Q: How can a small protein cover a greasy surface spread over helices and strands, with charged residues at its rim and a strand edge offering backbone hydrogen bonds? That is the problem posed by this site on the YvlB N-terminal domain-containing protein of a Bacillota bacterium.

Target sequence: MALSRETMQILEMLSEGKISVEESAKLLEAIQAVEQNRPQKAKTVLVKITEQGKEITNLKIPVKFANLFWRFIPKELQAQIDIELILAQIEAGAVGQLIEIEQKDSDRRIDISLE

Starting 69-residue minibinder: NKIKVEFSREEFQYLMDFLRIMKRFWELVKEIENSDLSPEEKKKLLKKLEKNMEKELKKLAKWLKKNRA

Predicted complex (target, then binder):
Amino acid sequence: MALSRETMQILEMLSEGKISVEESAKLLEAIQAVEQNRPQKAKTVLVKITEQGKEITNLKIPVKFANLFWRFIPKELQAQIDIELILAQIEAGAVGQLIEIEQKDSDRRIDISLE
Amino acid sequence: NKIKVEFSREEFQYLMDFLRIMKRFWELVKEIENSDLSPEEKKKLLKKLEKNMEKELKKLAKWLKKNRA
């Protein structure tokens, strides 16, 4: 299930307290009725966590929900991963690997990609 | 155009826990939306979920601040 740009804006307003859950539900219903016959790009954030070369965790989260959370990352970490570039690639509909994060002095790695 | 970064042990653990919280939140939102609950009950549960998520994220940020120093 892919979330549209309009859906994401509604969820963002909900998370910011600008609209109620009831208002968001009504808006989401209206958007879904409009979008029912439009091709919709599937946008999923794929997170792979490996240790010692073996995948230990695999997470699939819709881009639109993940976008609600990026702002909660501490600003120091946001600067390290160049969050503005990542968000721009997501908005452009990019597909493929976005970022590889390695733990210092360890063989643990997080790979984040879009599909 | 892939970004490569290296995190400290504590920063890496923070990101792992952050991703776990995000996934759990997404799964619970789906369960609430797919439930037979009334819109009012769904609204109430989503508000509780947001408060709990914010609380967990604040705890995690505090942990990182203490452990990075």
């Amino acid at each position: 299930m892919a979330l549209s740009r309009e859906t994401m804006q509604i969820l963002e307003m909900l998370s910011e307290g600008k609209i109620s859950v009831e208002e968001s539900a009504k808006l989401l219903e209206a958007i879904q009725a409009v979008e029912q016959n439009r091709p919709q790009k599937a946008k999923t954030v794929l997170v792979k966590i490996t240790e010692q070369g073996k995948e230990i965790t695999n997470l699939k989260i819709p881009v639109k929900f993940a976008n609600l959370f990026w702002r909660f990352i501490p600003k120091e970490l946001q600067a390290q991963i160049d969050i503005e570039l990542i968000l721009a690639q997501i908005e452009a509909g990019a597909v493929g690997q976005l970022i590889e994060i390695e733990q210092k002095d360890s063989d643990r790695r997080i790979d984040i990609s879009l599909e | 155009n892939k970004i490569k970064v290296e995190f400290s042990r504590e920063e890496f653990q923070y990101l792992m826990d952050f991703l776990r919280i995000m996934k759990r939140f997404w799964e619970l939102v789906k369960e609430i939306e797919n439930s037979d609950l009334s819109p009012e009950e769904k609204k109430k549960l989503l508000k509780k979920l947001e408060k709990n998520m914010e609380k967990e994220l604040k705890k995690l940020a505090k942990w990182l601040k203490k452990n990075r120093a």

A: The binder pairs a short strand with the target's edge and lays a helix across the nonpolar surface, with a second helix alongside. Every structure and outcome here is computed, not measured. Each step is compared with the reference, the best design so far.

Q: The first step is Y14F/L19F. Binder Y14 hydrogen-bonds to the backbone of target F72 and touches P74 and L77, while binder L19 sits against V47 and I110. What happens?

A: The pair is computed to be favorable and becomes the reference. The pose shifts. F14 gives up the hydrogen bond but adds target I73, and F19 meets V47, L59, W70 and I112. Both rings plausibly suit these nonpolar surroundings, though neither can be credited separately.

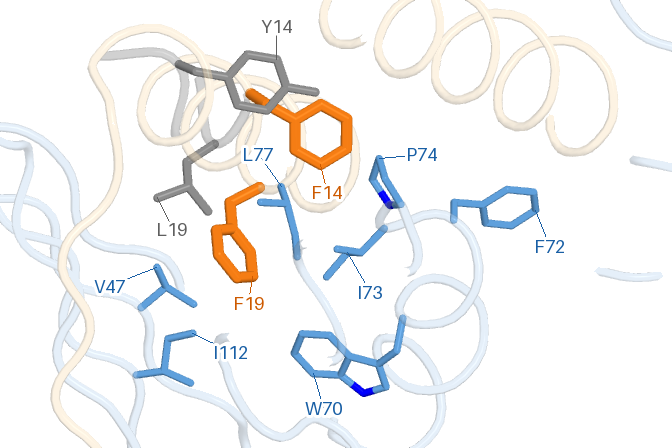
Y14F and L19F near target V47, W70, I73, P74, L77 and I112, with old side chains gray, new ones orange and target residues blue. Throughout, dashed lines are the polar contacts of just the one model drawn; the discussion ignores those that don't recur across predictions.

Q: What about K2M/M16N/V29L? Binder K2 touches target Q97 and forms a salt bridge with E100, M16 contacts I49 and R108, and V29 contacts L27, I31 and F65.

A: It ranks about level, so the reference stays. In a shifted pose, M2 lies along target Q97, L98 and E100, N16 makes only glancing contact, and L29 keeps F65. Binder Q13 gains a hydrogen bond to R108. The salt bridge seems dispensable, unless gains mask its loss.

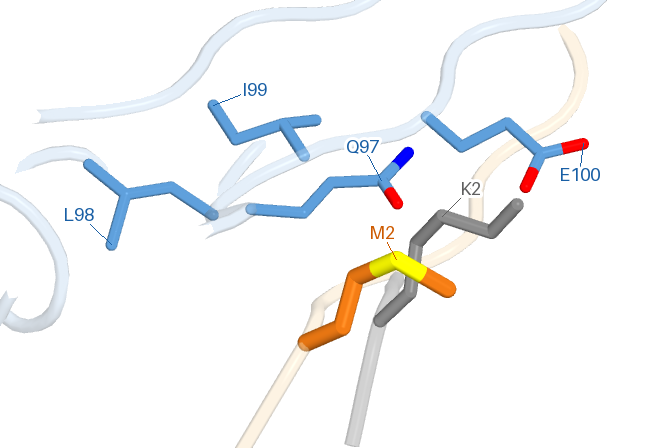
K2M beside target Q97, L98, I99 and E100.

Q: Next is L15M/K23A/E31N. Binder L15 rests on target I101 and I110, K23 on L59, and E31 on T7.

A: This is expected to help, and all three mutations join the reference. The pose moves again: M15 spans target I73 and I101, A23 meets L59 and I61, and N31 has no lasting contact. Binder M16 and F19 pick up I110. Flexible methionine and small alanine may let the helix settle better, but their shares are unknown.

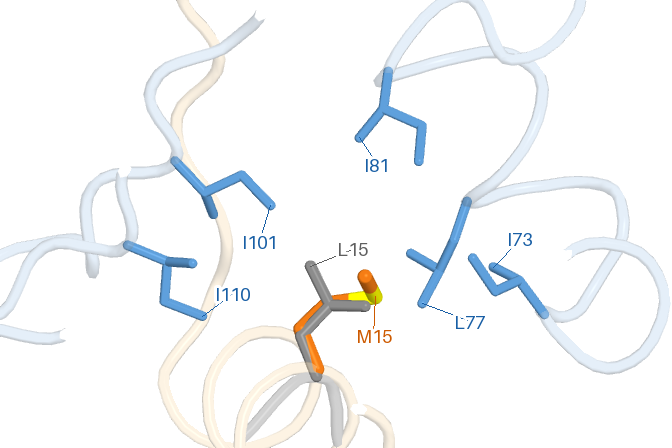
L15M among target I73, L77, I81, I101 and I110.

Q: And K2R/F14L/R68M? Binder K2 now runs along target Q97 to E100, F14 covers I73, P74 and L77, and K2 and R68 form salt bridges with E100 and E76, respectively.

A: The combination ranks lower. R2 hydrogen-bonds to target Q97 but leaves E100, L14 retains only P74, and M68 hardly reaches E76. Lost charge pairing and thinner nonpolar coverage could both contribute.

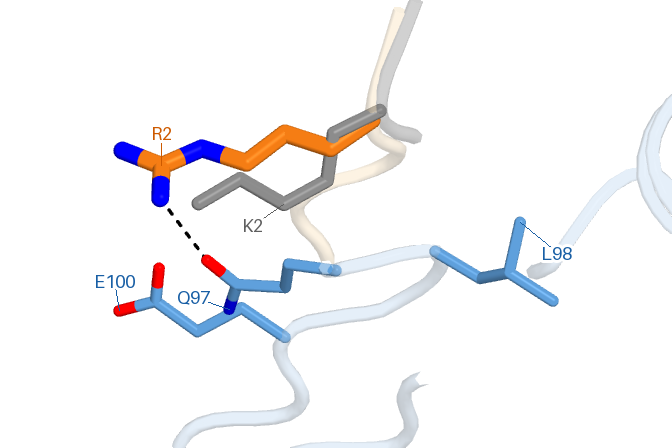
K2R near target Q97, L98 and E100, with the old binder laid onto the new pose.

Q: How does F14S/A61S fare? Binder F14 has that same I73, P74 and L77 patch, and A61 only grazes target F72 and P74.

A: It is predicted to be harmful. S14 just brushes target L77, and S61 brushes P74. Since A61 had little contact to lose, replacing the ring with a small polar group is the likelier cause.

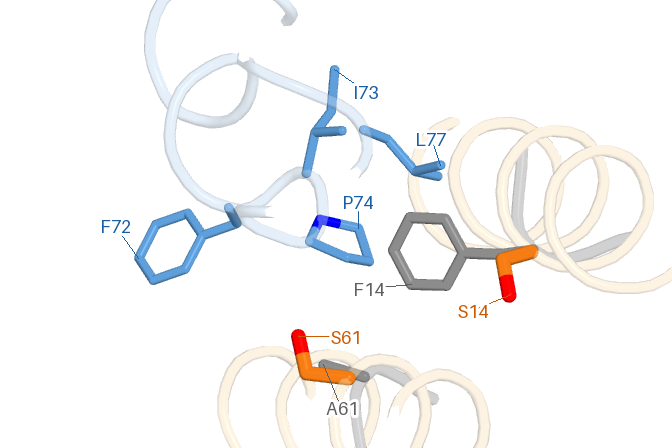
F14S and A61S near target F72, I73, P74 and L77.

Q: Consider F7Y/F18Y/E54R. Binder F7 sits among target L77, Q80, I81 and I101, and F18 against F69, W70 and I73. Binder E54 touches F72 and pairs with R71.

A: The ranking is essentially unchanged, and the reference stands. Y7 keeps its neighbors and hydrogen-bonds to the backbone of target L77, while Y18 bonds to the backbones of F69 and W70. R54 keeps F72 without the salt bridge. The hydroxyls may be tolerated because they find partners.

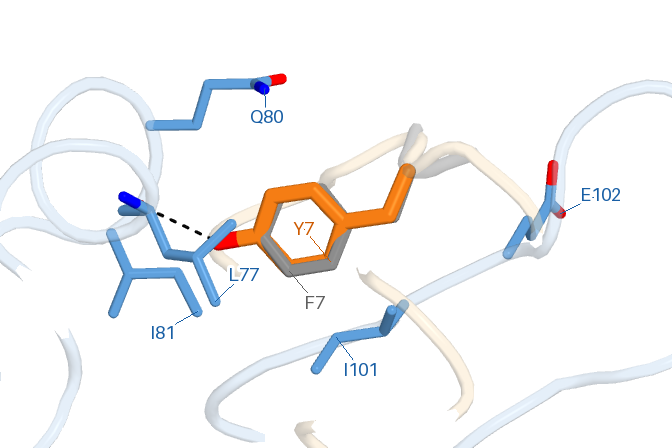
F7Y among target L77, Q80, I81 and I101, with the old binder laid onto the new pose.

Q: What of S8A/F19L? Binder S8 skims target Q103 and K104, and F19 contacts V47, W70, I110 and I112.

A: It is predicted to be harmless, though not adopted. A8 remains marginal. L19 holds target V47, I110 and I112, and binder M22 takes up W70. Leucine apparently suffices here, which hints that Y14F mattered more in the first step, although the background has since changed.

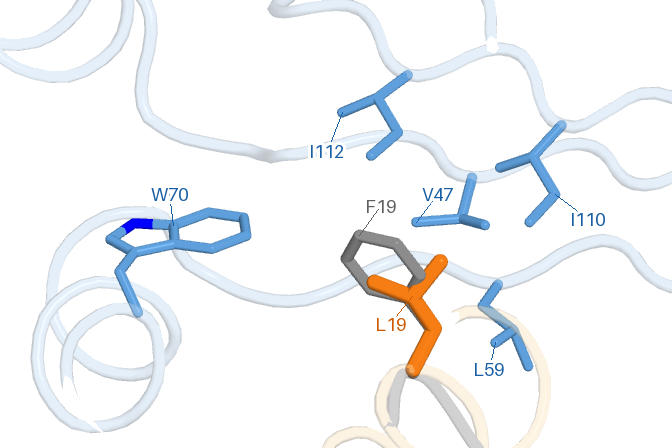
F19L near target V47, W70, I110 and I112.

Q: Then comes V5I/Q13F/M15Y. Binder V5 touches target I81 and I101 from the paired strand, Q13 grazes R108, and M15 contacts I73 and I101.

A: This is computed to be strongly unfavorable. I5 keeps its backbone bonds but loses target I101, and F13 finds no stable partner. Y15 reaches I73, L77, I81 and I101, so touching more residues is no guarantee. Its rigid, polar-tipped ring may fit poorly there, but the contacts do not settle the cause.

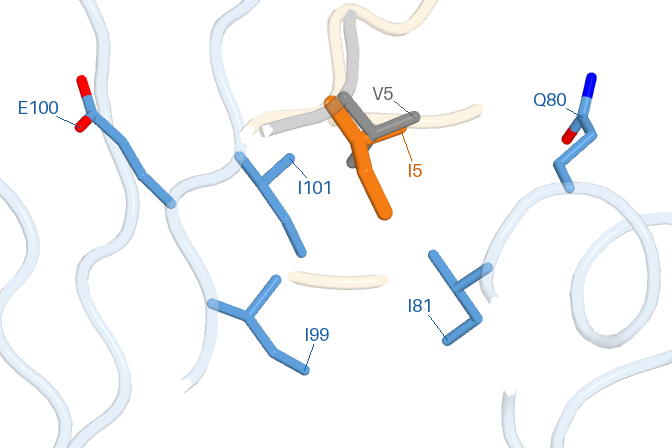
V5I near target I81, I99, E100 and I101.

Q: What follows from F14L/M15E, where binder F14 covers target I73, P74 and L77, and M15 lies against I73 and I101?

A: The pair is expected to hurt. L14 moves to target Q80 and I81, leaving its former patch. E15 lies among I81, I101 and I110, close to the like charge of D82. A carboxylate in such greasy, acidic company is probably costly, on top of losing the ring.

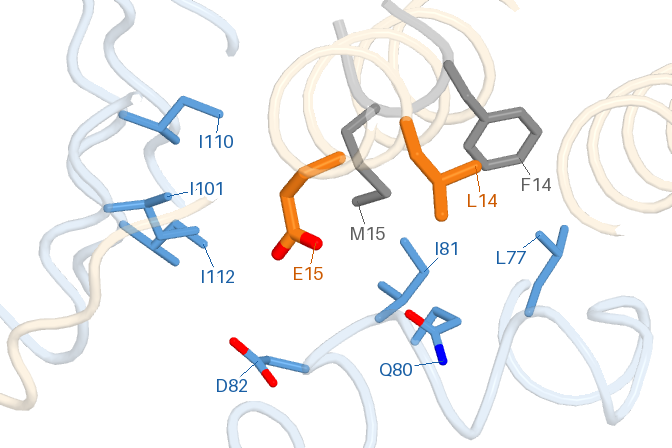
F14L and M15E near target L77, Q80, I81, D82, I101 and I110.

Q: And M16L/R20F? Binder M16 contacts target I49 and I110, while R20 scarcely reaches T57 and L59.

A: It ranks about the same, leaving the reference in place. The pose shifts, L16 keeps both neighbors, and F20 settles on target I49, T57 and L59. Extra nonpolar contact at this edge appears to add little.

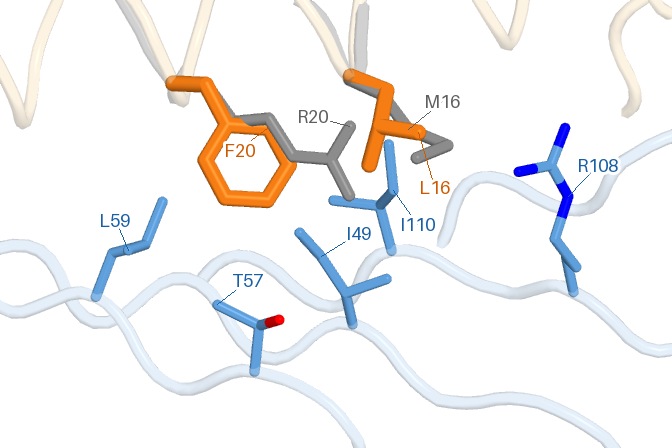
M16L and R20F near target I49, T57, L59 and I110, with the old binder laid onto the new pose.

Q: Take F7K/R9F/F14Y. Binder F7 nestles among target L77, Q80, I81 and I101, R9 touches Q103, and F14 covers I73, P74 and L77.

A: It ranks far lower. K7 keeps the backbone pairing and hydrogen-bonds to target Q80, but loses L77 and I81. F9 still touches Q103. Y14 loses I73 without regaining its original hydrogen bond. Putting a charge in place of the ring at 7 is a likely cause, though not an isolated one.

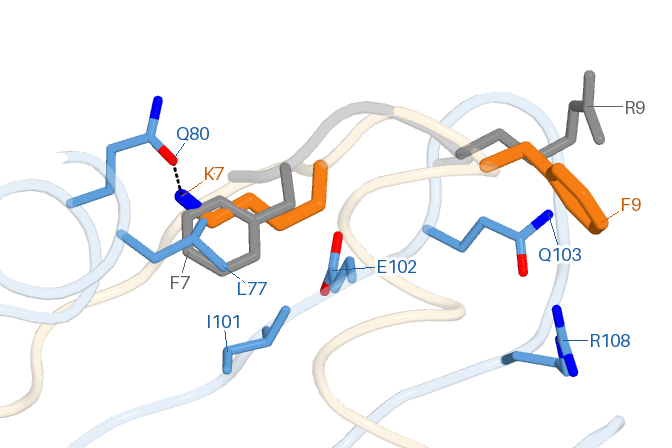
F7K and R9F near target L77, Q80, I101 and Q103, with the old binder laid onto the new pose.

Q: What about R9K/L64F, with binder R9 on target Q103 and L64 on L77?

A: The effect is computed to be neutral, and the reference is kept. K9 retains Q103, and F64 spreads over target P74, E76 and L77. There seems to be room for a ring here, but little reward.

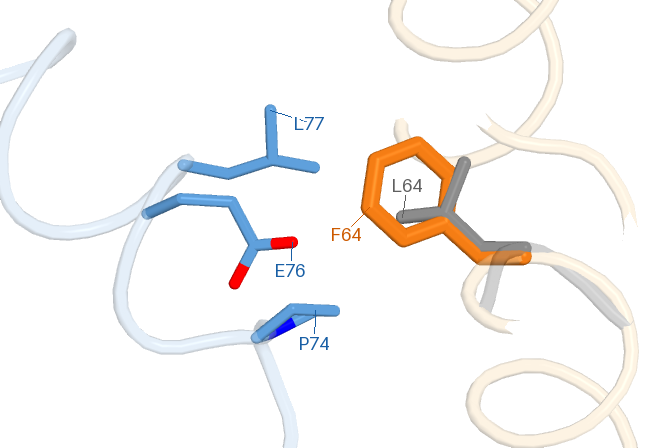
L64F near target P74, E76 and L77, with the old binder laid onto the new pose.

Q: How about K4L/F19W/L57E? Binder K4 touches target E100, F19 meets V47, W70, I110 and I112, and L57 rests on F69 and F72.

A: This is predicted to be very harmful. L4 keeps E100. W19 reaches target V45, I61 and A66 but leaves I110, E57 loses F69, and binder F14 loses I73. Tryptophan may be too bulky, or glutamate may be unsuited to its aromatic neighbors, or both.

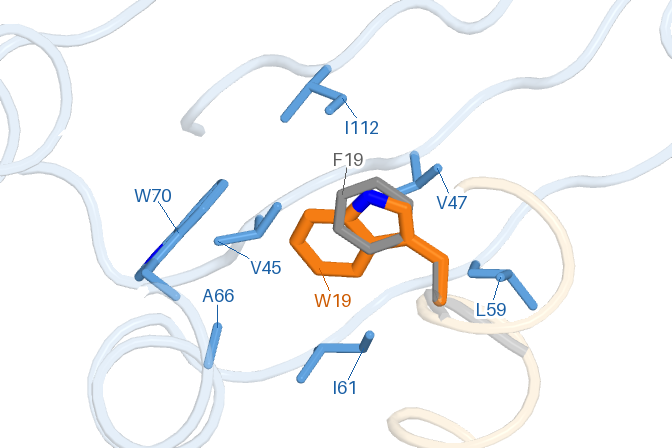
F19W among target V45, V47, I61, A66, W70 and I112, with the old binder laid onto the new pose.

Q: Next, F25S/E54D. Binder F25 lies on target F65, and E54 touches F72 and forms a salt bridge with R71.

A: It ranks no differently to speak of, so the reference holds. S25 still touches target F65, while D54 loses the bridge and only skims F72. Binder M22, W26 and V29 already contact F65, perhaps making this ring redundant.

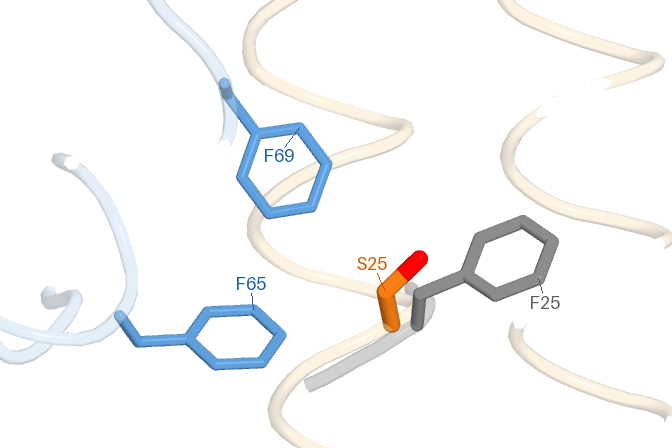
F25S near target F65 and F69, with the old binder laid onto the new pose.

Q: And K4R/M16R, where binder K4 touches target E100 and M16 contacts I49 and I110?

A: The pair is predicted to be harmless but is not carried forward. R4 gains a salt bridge with target E100, while R16 loses its nonpolar contacts and approaches the like charge of R108. These effects may cancel, though earlier steps also suggest that position 16 is forgiving.

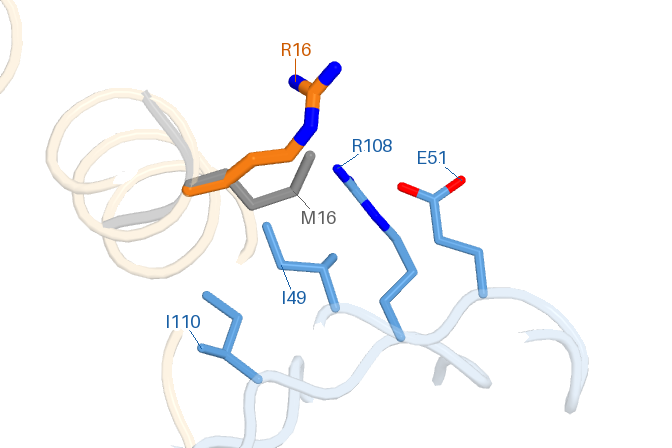
M16R near target I49, E51, R108 and I110.

Q: What does F14L/I21V do? Binder F14 covers target I73, P74 and L77, and I21 only brushes F69.

A: It is computed to be unfavorable. L14 keeps just target P74, and V21 has no lasting contact. With so little to lose at 21, the missing ring at 14 is again the likely reason.

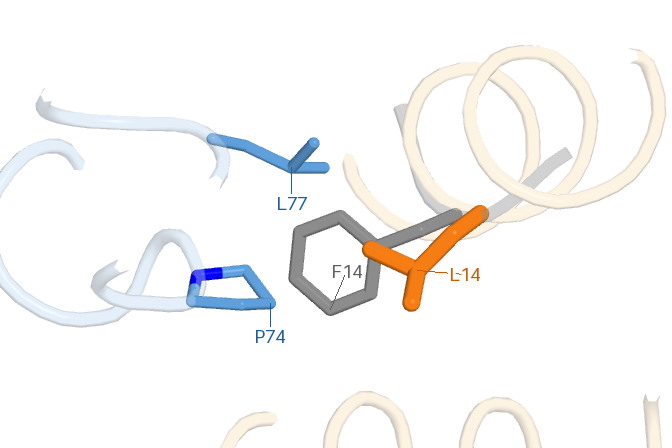
F14L near target P74 and L77, with the old binder laid onto the new pose.

Q: Which design is best overall?

A: The one carrying Y14F/L15M/L19F/K23A/E31N, which ranks higher than the start and has a confidently predicted interface.

Final sequence: NKIKVEFSREEFQFMMDFFRIMARFWELVKNIENSDLSPEEKKKLLKKLEKNMEKELKKLAKWLKKNRA

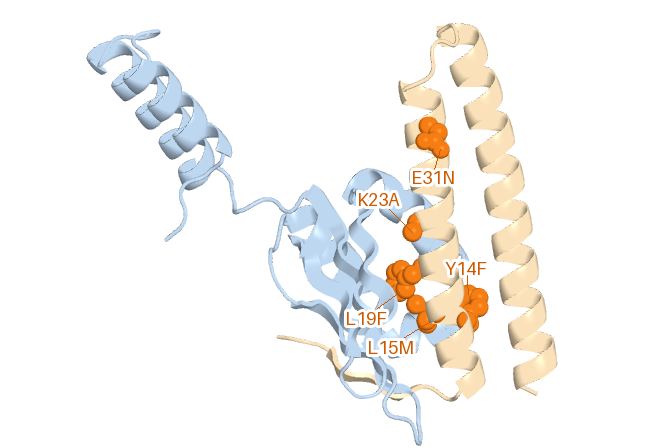
The final complex, with the target pale blue, the binder pale orange and side chains that differ from the start as orange spheres.

Q: What does this target want from a binder?

A: The predictions favor a strand paired through binder I3, V5 and F7 with the backbone of target L98, E100, E102 and K104, next to a nonpolar helix face. Phenylalanine at binder position 14, over target I73, P74 and L77, has the most consistent support: every step replacing it ranks lower, though always alongside other mutations.

They also favor an aromatic ring at binder positions 7 and 18, a flexible nonpolar chain such as methionine at 15, and phenylalanine or leucine at 19. Alanine suits 23. Binder F12, M22 and W26 extend the interface, but their importance is untested.

Binder positions 16, 20, 25, 54 and 64 look tolerant, and the salt bridges from 2 and 54 seem optional. The predictions argue against charges at the nonpolar positions 7, 15 and 57, and against tyrosine at 15 or tryptophan at 19, with the caution that each appears only in combination.